The target is the immunity protein Imm1 from Pseudomonadota.

Target sequence: MTDSWLILSKRYGGDRRSPTANELSSAVHELFHESIPGMMESDYEEHGSASLRYGWDQGPMYVLDISRNGTVTFEQWADQDYEQELSPGQSMRVSEQRALELLSLLASGQPDQLRTEFKTGA

Starting binder, a 90-residue minibinder: HIPLEITSVRVFAPEFRGRRLTLHIPHVRYRDPELGKWQPVSVLAFFAPDITVDDALAAIRDLLQEVLSDPAERREVRRRGAVDAQFLDQ

Computed backbone of the complex, before any changes:
């Protein structure tokens, strides 16, 4: 149990293991800018998020969940199965570019820095 | 086997990410075995243009059985309130 994994779950489905910086950028752009013709605005609420998970098979696991309305939630779990949350999730409203910066921090293995960012609201 | 109630299937025009059939089922209900009660989930699924609506619904039912039968995946669904899936055979 020595290697971490990184999994991107995109807004319209599809998981990407070990996403590149370009794939992260593309997923954020998709989240904020793509719409499906004929869908009502209310449909975007349940289907308007993407996430990045960074973790180990035995835990811990760190999750960034990003909504197209700009809400980002940071979650910390002792396991990869959502059984034991280490602390209450933290949320803040961010710009598209800030969302990408936060994803990049997690993708580079910096959950401690993410924790700091959510405490300061930055 | 997870009990499912599927109602209000919405079918959208095929022009999204190429020619696609899109199904939106905003009010699926499932019986959560861990909680012992019905839970809501909204499903948005994309299919290749040659699939029928009936076959697409069957694929959605199979996906929901697979996902909701696994405790970790079911917890993720409960957390999100949504399932997004692509059944694209390109």

All structures here, and all verdicts on whether binding rises, falls or stays level, are computed rather than measured.

Design 1 carries Glu15→Asp and Leu44→Phe. Binder Glu15, on strand 1, has no steady partner, while Leu44, on strand 3, packs against target Tyr12, Ile36, Met39 and His47. The prediction for the pair: a much worse binder. No reliable pose emerges, so the new contacts are unknown, though a rigid phenyl ring may be too bulky for leucine's place. The starting binder remains the incumbent.

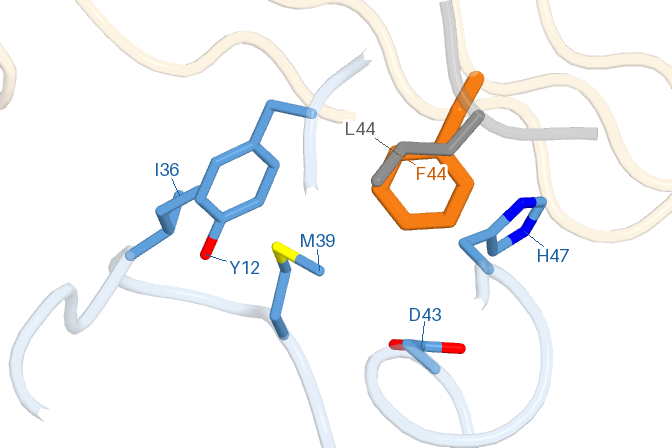
Leu44→Phe beside target Tyr12, Ile36, Met39 and His47, with the old side chain in gray, the new one in orange and target residues in blue. These views use one predicted model apiece and draw its polar contacts as dashes; a bond that most other predictions lack is treated as absent in the text.

Design 2 combines Phe16→Leu and Val43→Ile. Binder Phe16, on strand 1, rests against target Tyr12, Ile36 and Pro37, and Val43, on strand 3, only grazes target His47. The takeaway is that predicted binding deteriorates sharply. The binder cannot be placed with confidence. Leucine may cover this hydrophobic patch less well than a broad ring, but the two mutations are not separated.

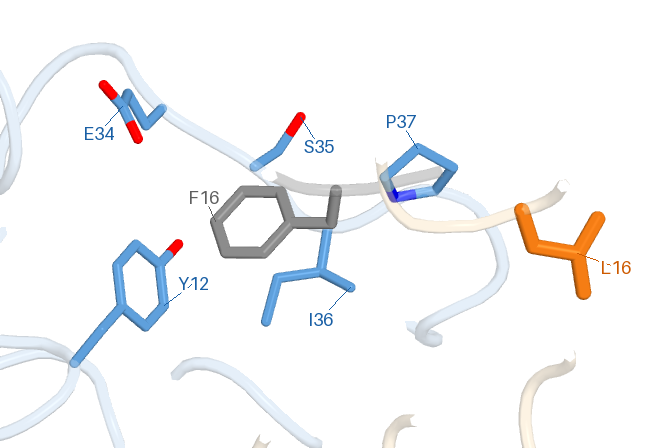
Phe16→Leu, laid onto the earlier pose, near target Tyr12, Ile36 and Pro37.

Design 3 introduces Phe12→Met, Pro14→Val and His27→Lys. Binder Phe12, on strand 1, packs against target Gly38 and Met39, whereas Pro14 and His27 make no lasting contact. Provided all three are present, the binder's modelled hold on the target tightens, and this becomes the incumbent. Met12 keeps the Gly38 contact, Val14 meets target Ile36, and binder Leu23 now packs on target Met39. Lys27 has no steady partner. Valine suits a strand better than proline and adds hydrophobic contact, which may explain part of the gain.

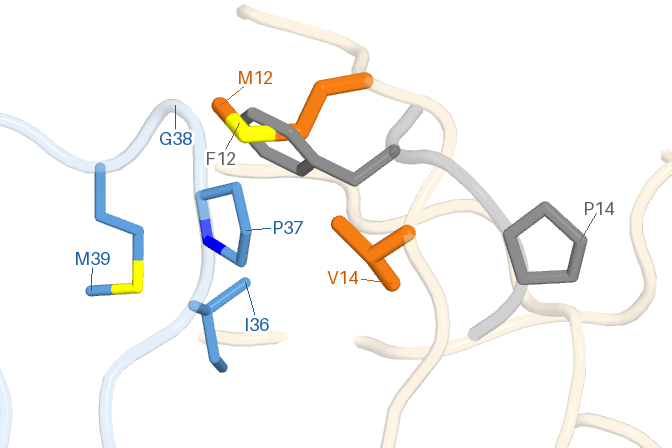
Phe12→Met and Pro14→Val beside target Ile36, Pro37, Gly38 and Met39.

Design 4 makes Ala72→Arg and Arg75→His on helix 2. Binder Ala72 touches target Asp81, while Arg75 packs on target Tyr82 and forms a salt bridge with Glu83. With these mutations, the binder is expected to bind far less tightly. The pose shifts: Arg72 hydrogen-bonds to target Gln80, and His75 to the Asp81 backbone. Shorter and mostly neutral, histidine loses the salt bridge, and the added bulk at position 72 may help displace the helix.

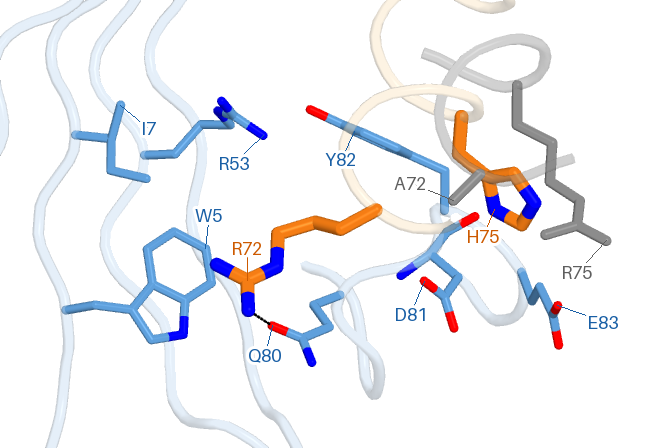
Ala72→Arg and Arg75→His near target Gln80, Asp81, Tyr82 and Glu83.

Design 5 joins Leu44→His, Glu76→Tyr and Ala85→Phe. In the incumbent, Leu44 packs on target Met39 and His47, Glu76 of helix 2 on Tyr82, and Ala85 of strand 4 on Tyr12. The computed result: a worse binder. His44 hydrogen-bonds to target Tyr12 but leaves Met39, Tyr76 hydrogen-bonds to target Ser9 and Ser51, and Phe85 finds no steady partner. The new polar bonds may not repay the lost hydrophobic packing, and both rings tried at position 44 accompany a predicted loss.

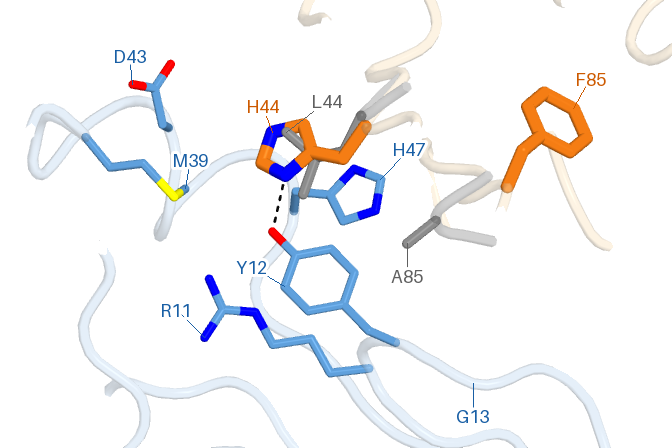
Leu44→His and Ala85→Phe near target Tyr12, Met39, Asp43 and His47.

Design 6 carries Val14→Thr and Asp89→Asn. Binder Val14 lies against target Ile36, and Asp89, in a loop, has no regular partner. Here modelled binding improves, giving a new incumbent. Thr14 keeps the Ile36 packing and adds a hydrogen bond to the target's Pro37 backbone, while Asn89 stays unengaged. Threonine has valine's branched shape plus a hydroxyl, which plausibly suits a hydrophobic spot beside exposed backbone. Elsewhere, binder Lys27 gains a salt bridge with target Glu46.

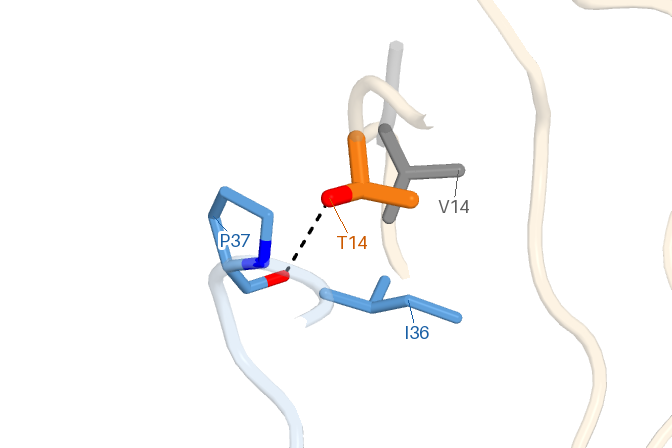
Val14→Thr beside target Ile36 and Pro37.

Design 7 pairs Arg17→Asp with Val83→Ile. Binder Arg17, in a loop, forms salt bridges with target Glu30 and Glu34, and Val83, on strand 4, just brushes target His47. When both mutations are present, the predicted hold loosens. Asp17 makes no steady contact, and Ile83 is as peripheral as valine. The likely cause is the charge reversal, which removes the salt bridges and brings a carboxylate toward an acidic patch.

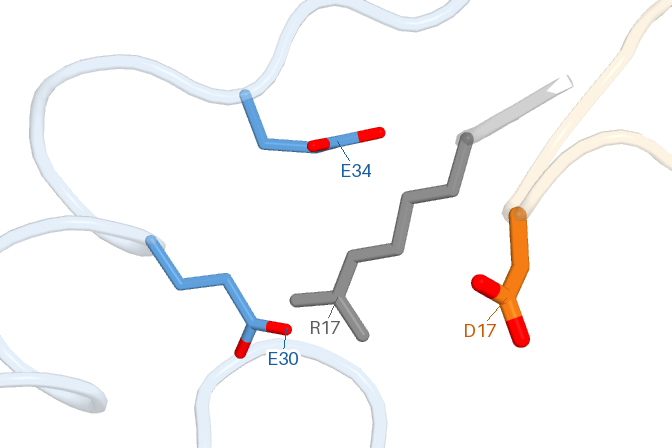
Arg17→Asp near target Glu30 and Glu34.

Design 8 makes Val43→Leu and Asp84→Glu. Binder Val43 scarcely meets target His47, whereas Asp84, on strand 4, packs against it and hydrogen-bonds to it. With this pair, the binder is expected to bind more tightly, and it takes over as incumbent. Leu43 remains marginal, but Glu84 keeps the His47 bond and also packs on target Tyr12. Binder Phe16 gains contact with target Glu30, and binder Gln86 with Gly13. Glutamate's extra methylene probably helps it span His47 and Tyr12, although Leu43 may also contribute.

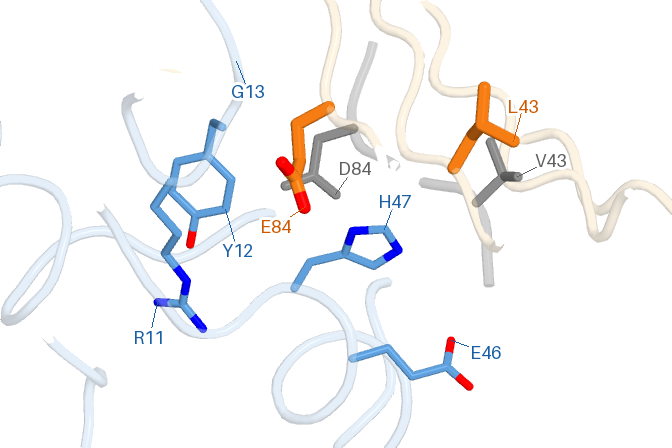
Asp84→Glu and Val43→Leu near target Tyr12, Gly13, Glu46 and His47.

Design 9 combines Phe46→Tyr and Val83→Ala. Binder Phe46, on strand 3, packs on target Tyr12 and Ile36, while Val83 skims His47. The forecast: a far worse binder. Tyr46 retains Ile36 but loses Tyr12, and Ala83 stays marginal. Binder Glu84 also loses its Tyr12 packing and His47 bond. The added hydroxyl may fit poorly in this hydrophobic contact, or the smaller Ala83 may unsettle the strand bearing Glu84.

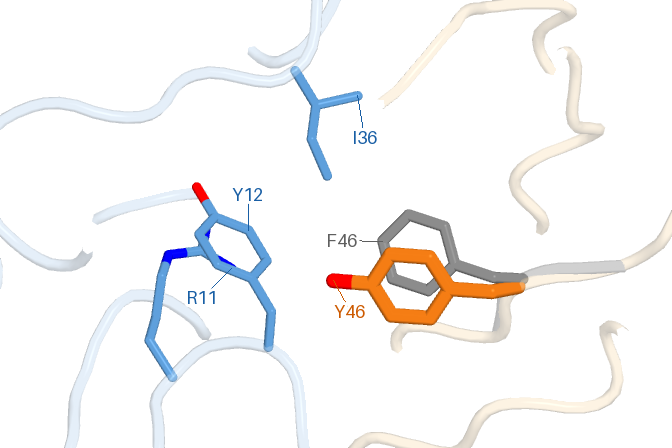
Phe46→Tyr, with the old binder laid onto the new pose, near target Arg11, Tyr12 and Ile36.

Design 10 introduces Met12→Tyr and Ala72→Trp. Binder Met12 touches target Gly38, and Ala72 touches target Asp81. On balance, computed binding deteriorates. The new Tyr12 of the binder hydrogen-bonds to the target backbone at Gly38 and Met39, and Trp72 packs on target Trp5, Ile7 and Gln80. Meanwhile, binder Arg75 stops packing on target Glu83, and Gln86 loses its bond to Gly13. The larger side chains may win local contacts at the expense of the fit elsewhere.

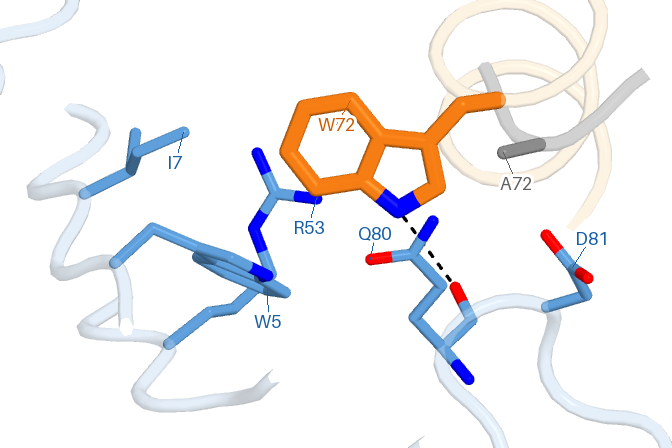
Ala72→Trp near target Trp5, Ile7, Gln80 and Asp81.

Design 11 carries Ser42→Phe, Arg79→Leu and Arg80→Tyr. Binder Ser42, on strand 3, hydrogen-bonds to target Glu46. On helix 2, Arg79 pairs with target Glu75 and packs on Tyr82, while Arg80 grazes Ser49. Given these three mutations, the modelled hold loosens greatly. Phe42 lies against target Asp43, Glu46 and His47, Leu79 keeps only Tyr82, and Tyr80 reaches target Asp65 and Glu75. Binder Lys27 loses its salt bridge to Glu46. A phenyl ring among acidic residues is a plausible cost, as is removing positive charge, but neither is isolated.

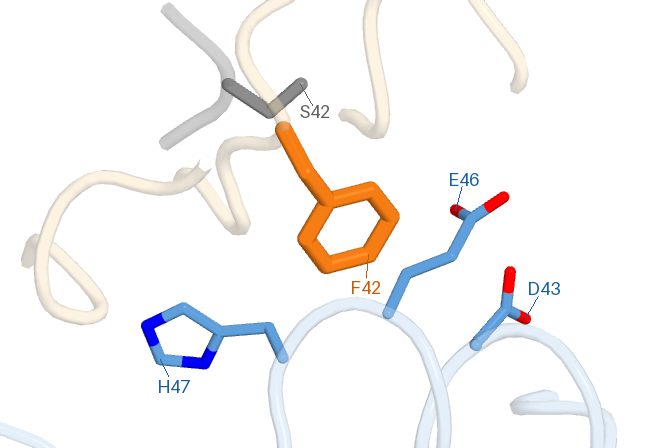
Ser42→Phe beside target Asp43, Glu46 and His47.

Design 12 makes Glu15→Ile and Glu84→Asp. Binder Glu15 lightly touches target Ile36 and Pro37, and Glu84 engages Tyr12 and His47. With both in place, the binder is expected to bind much less tightly. Ile15 only grazes Pro37, while Asp84 loses both partners and sits near the like charge of target Asp15. Binder Arg17 also parts from target Glu34. This supports a preference for the longer acid, but aspartate did bond to His47 in earlier designs, so Ile15 may share responsibility.

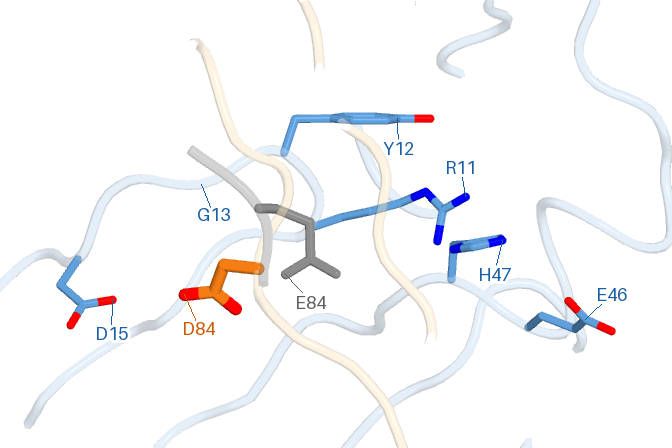
Glu84→Asp near target Tyr12, Asp15 and His47.

Design 13 brings together Phe46→Tyr, Arg80→His and Glu84→Val. Binder Phe46 and Glu84 both pack on target Tyr12, with Phe46 also meeting Ile36 and Glu84 bonding to His47. Arg80 is barely in reach of target Ser49. The predicted outcome: a much worse binder. There is no trustworthy pose to read contacts from. Valine's side chain cannot hydrogen-bond, and Tyr46 featured in an earlier predicted loss, so either could be responsible.

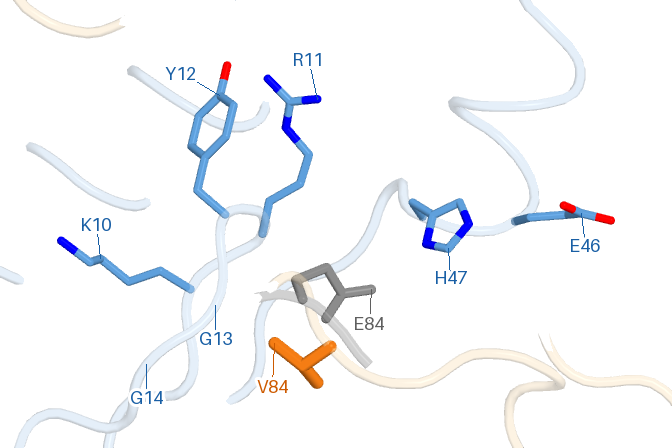
Glu84→Val near target Tyr12, Gly13 and His47.

Design 14 pairs Phe46→Ile with Ala82→Leu. Binder Phe46 sits against target Tyr12 and Ile36, and Ala82, on strand 4, brushes target Glu46 and His47. The upshot is that predicted binding deteriorates steeply. Ile46 hardly reaches Ile36, Leu82 makes only glancing contacts, and binder Glu84 comes away from Tyr12. Taken with the tyrosine variants, this suggests that position 46 needs both the reach and the nonpolar edge of phenylalanine.

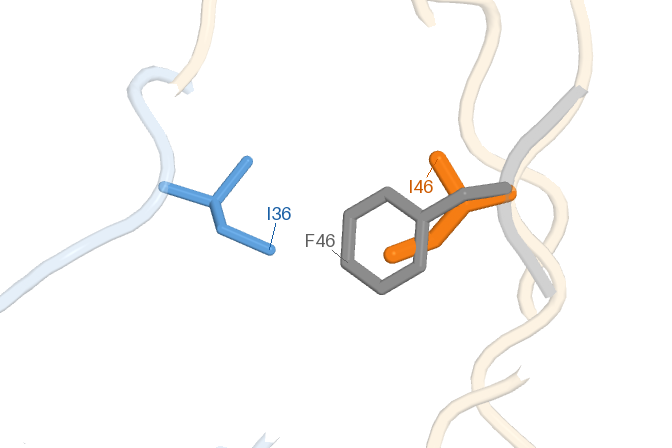
Phe46→Ile, with the old binder laid onto the new pose, near target Ile36.

Design 15 carries Phe16→Asn and Glu84→Gln. In the incumbent, Phe16 covers target Tyr12, Glu30, Glu34 and Ile36, while Glu84 packs on Tyr12 and bonds to His47. With both substitutions present, the computed hold loosens markedly. Asn16 barely meets Glu34, and Gln84 turns to target Gly13 and the Lys10 backbone. Binder Thr14 loses its bond to Pro37, and Arg17 its bridge to Glu34. Losing the ring probably unsettles this whole segment, and glutamine's departure from His47 hints that charge matters alongside length at position 84.

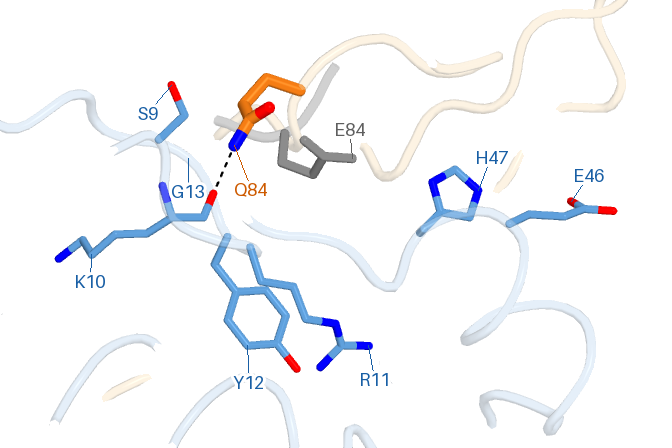
Glu84→Gln near target Lys10, Tyr12, Gly13 and His47.

Design 16 makes Glu76→Ile and Arg79→Met. Binder Glu76 forms a salt bridge with target Arg53, Arg79 forms one with target Glu75, and both pack on Tyr82. With this pair, the binder is expected to bind about as tightly, and the incumbent stays. The salt bridges disappear, but both new side chains still pack on Tyr82. That packing may matter more than the charges, which makes Arg79→Leu a less likely cause of the predicted drop in design 11.

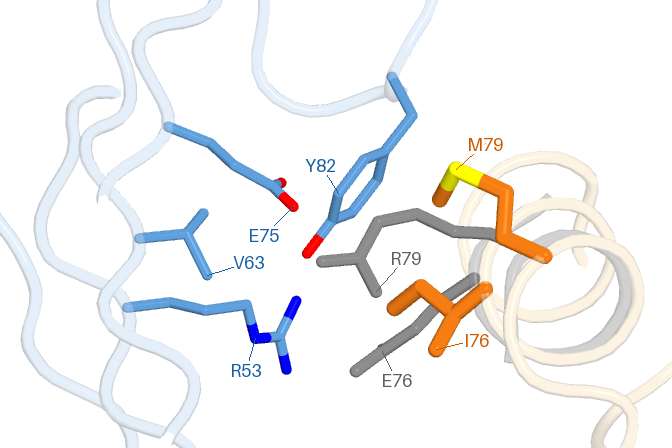
Glu76→Ile and Arg79→Met near target Arg53, Glu75 and Tyr82.

Design 17 combines Thr14→Trp and Arg75→Lys. Binder Thr14 packs on target Ile36 and bonds to the Pro37 backbone, while Arg75 touches target Asp81 and pairs with Glu83. The modelled result: a far worse binder. Lys75 preserves arginine's contacts. Trp14 loses the backbone bond and packs on target Tyr12 and Ile36, both of which binder Phe16 gives up. The bulky indole appears to crowd Phe16 out, making it the likelier cause.

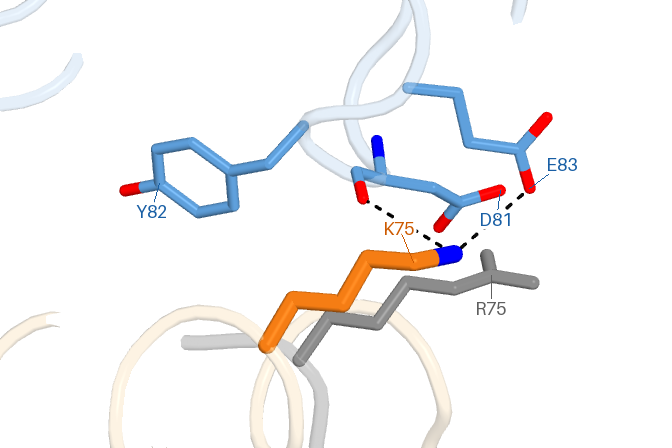
Arg75→Lys beside target Asp81, Tyr82 and Glu83.

Design 18 introduces Arg10→Asp and Glu15→Val on strand 1. Binder Arg10 forms a salt bridge with target Asp43, and Glu15 skirts target Ile36 and Pro37. The takeaway: computed binding deteriorates severely. Asp10 has no steady partner, Val15 only brushes Pro37, and binder Arg17 loses target Glu34. Reversing the charge opposite Asp43 is a likely cause. However, every design that replaces Glu15 fares much worse, a pattern its slight contacts do not explain.

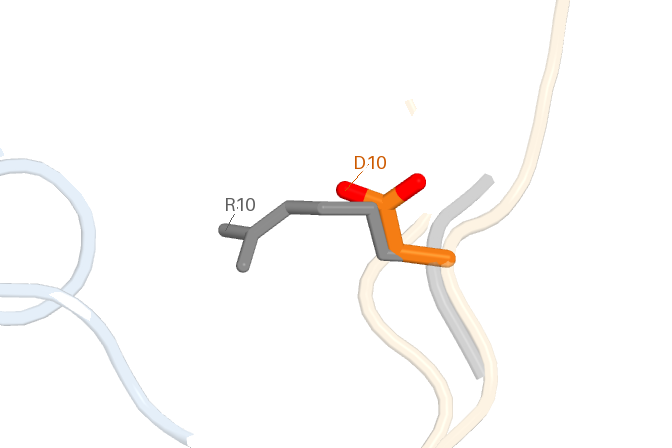
Arg10→Asp, with the old binder laid onto the new pose and no target residue close enough to be drawn.

The best overall is design 8, which has a confidently modelled interface and is predicted to bind far better than the start. It carries Phe12→Met, Pro14→Thr (by way of valine), His27→Lys, Val43→Leu, Asp84→Glu and Asp89→Asn.

Its sequence is: HIPLEITSVRVMATEFRGRRLTLHIPKVRYRDPELGKWQPVSLLAFFAPDITVDDALAAIRDLLQEVLSDPAERREVRRRGAVEAQFLNQ

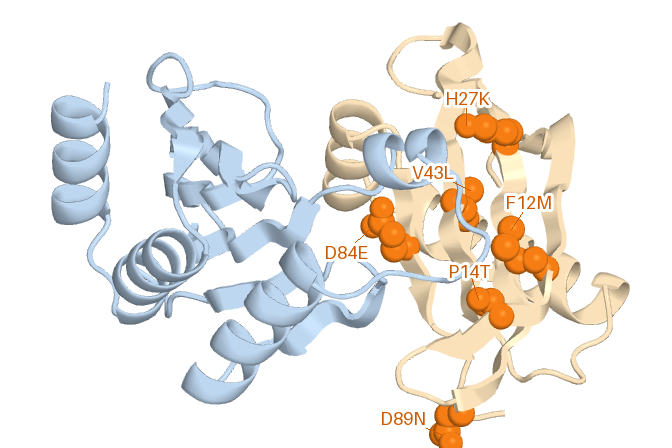
The final complex, with the target in pale blue, the binder in pale orange and the side chains that differ from the start as orange spheres.

Because the mutations came in groups, the preferences of single positions are inferences. The predictions favor close hydrophobic cover of target Tyr12, Ile36 and Met39, supplied by binder Phe16, Phe46 and Leu44. Beside these, they favor a small, branched, hydrogen-bonding threonine at binder position 14 and a flexible methionine at 12. Glutamate at binder position 84 appears to have the length and charge to engage target Tyr12 and His47 together.

Around this core, the predictions favor positive binder side chains facing the target's acids: Arg10 opposite Asp43, Arg17 opposite Glu30 and Glu34, Lys27 opposite Glu46, and Arg75 opposite Glu83. Binder positions 76 and 79 can be charged or hydrophobic, as with isoleucine and methionine, while packing on target Tyr82. The changes to avoid, by these predictions, are acids at binder positions 10 and 17, bulky groups at 14, 42 and 72, rings at 44, and replacement of Phe16, Phe46, Glu84 or, less certainly, Glu15. Extra contacts from a larger side chain are not expected to help when they displace those already in place.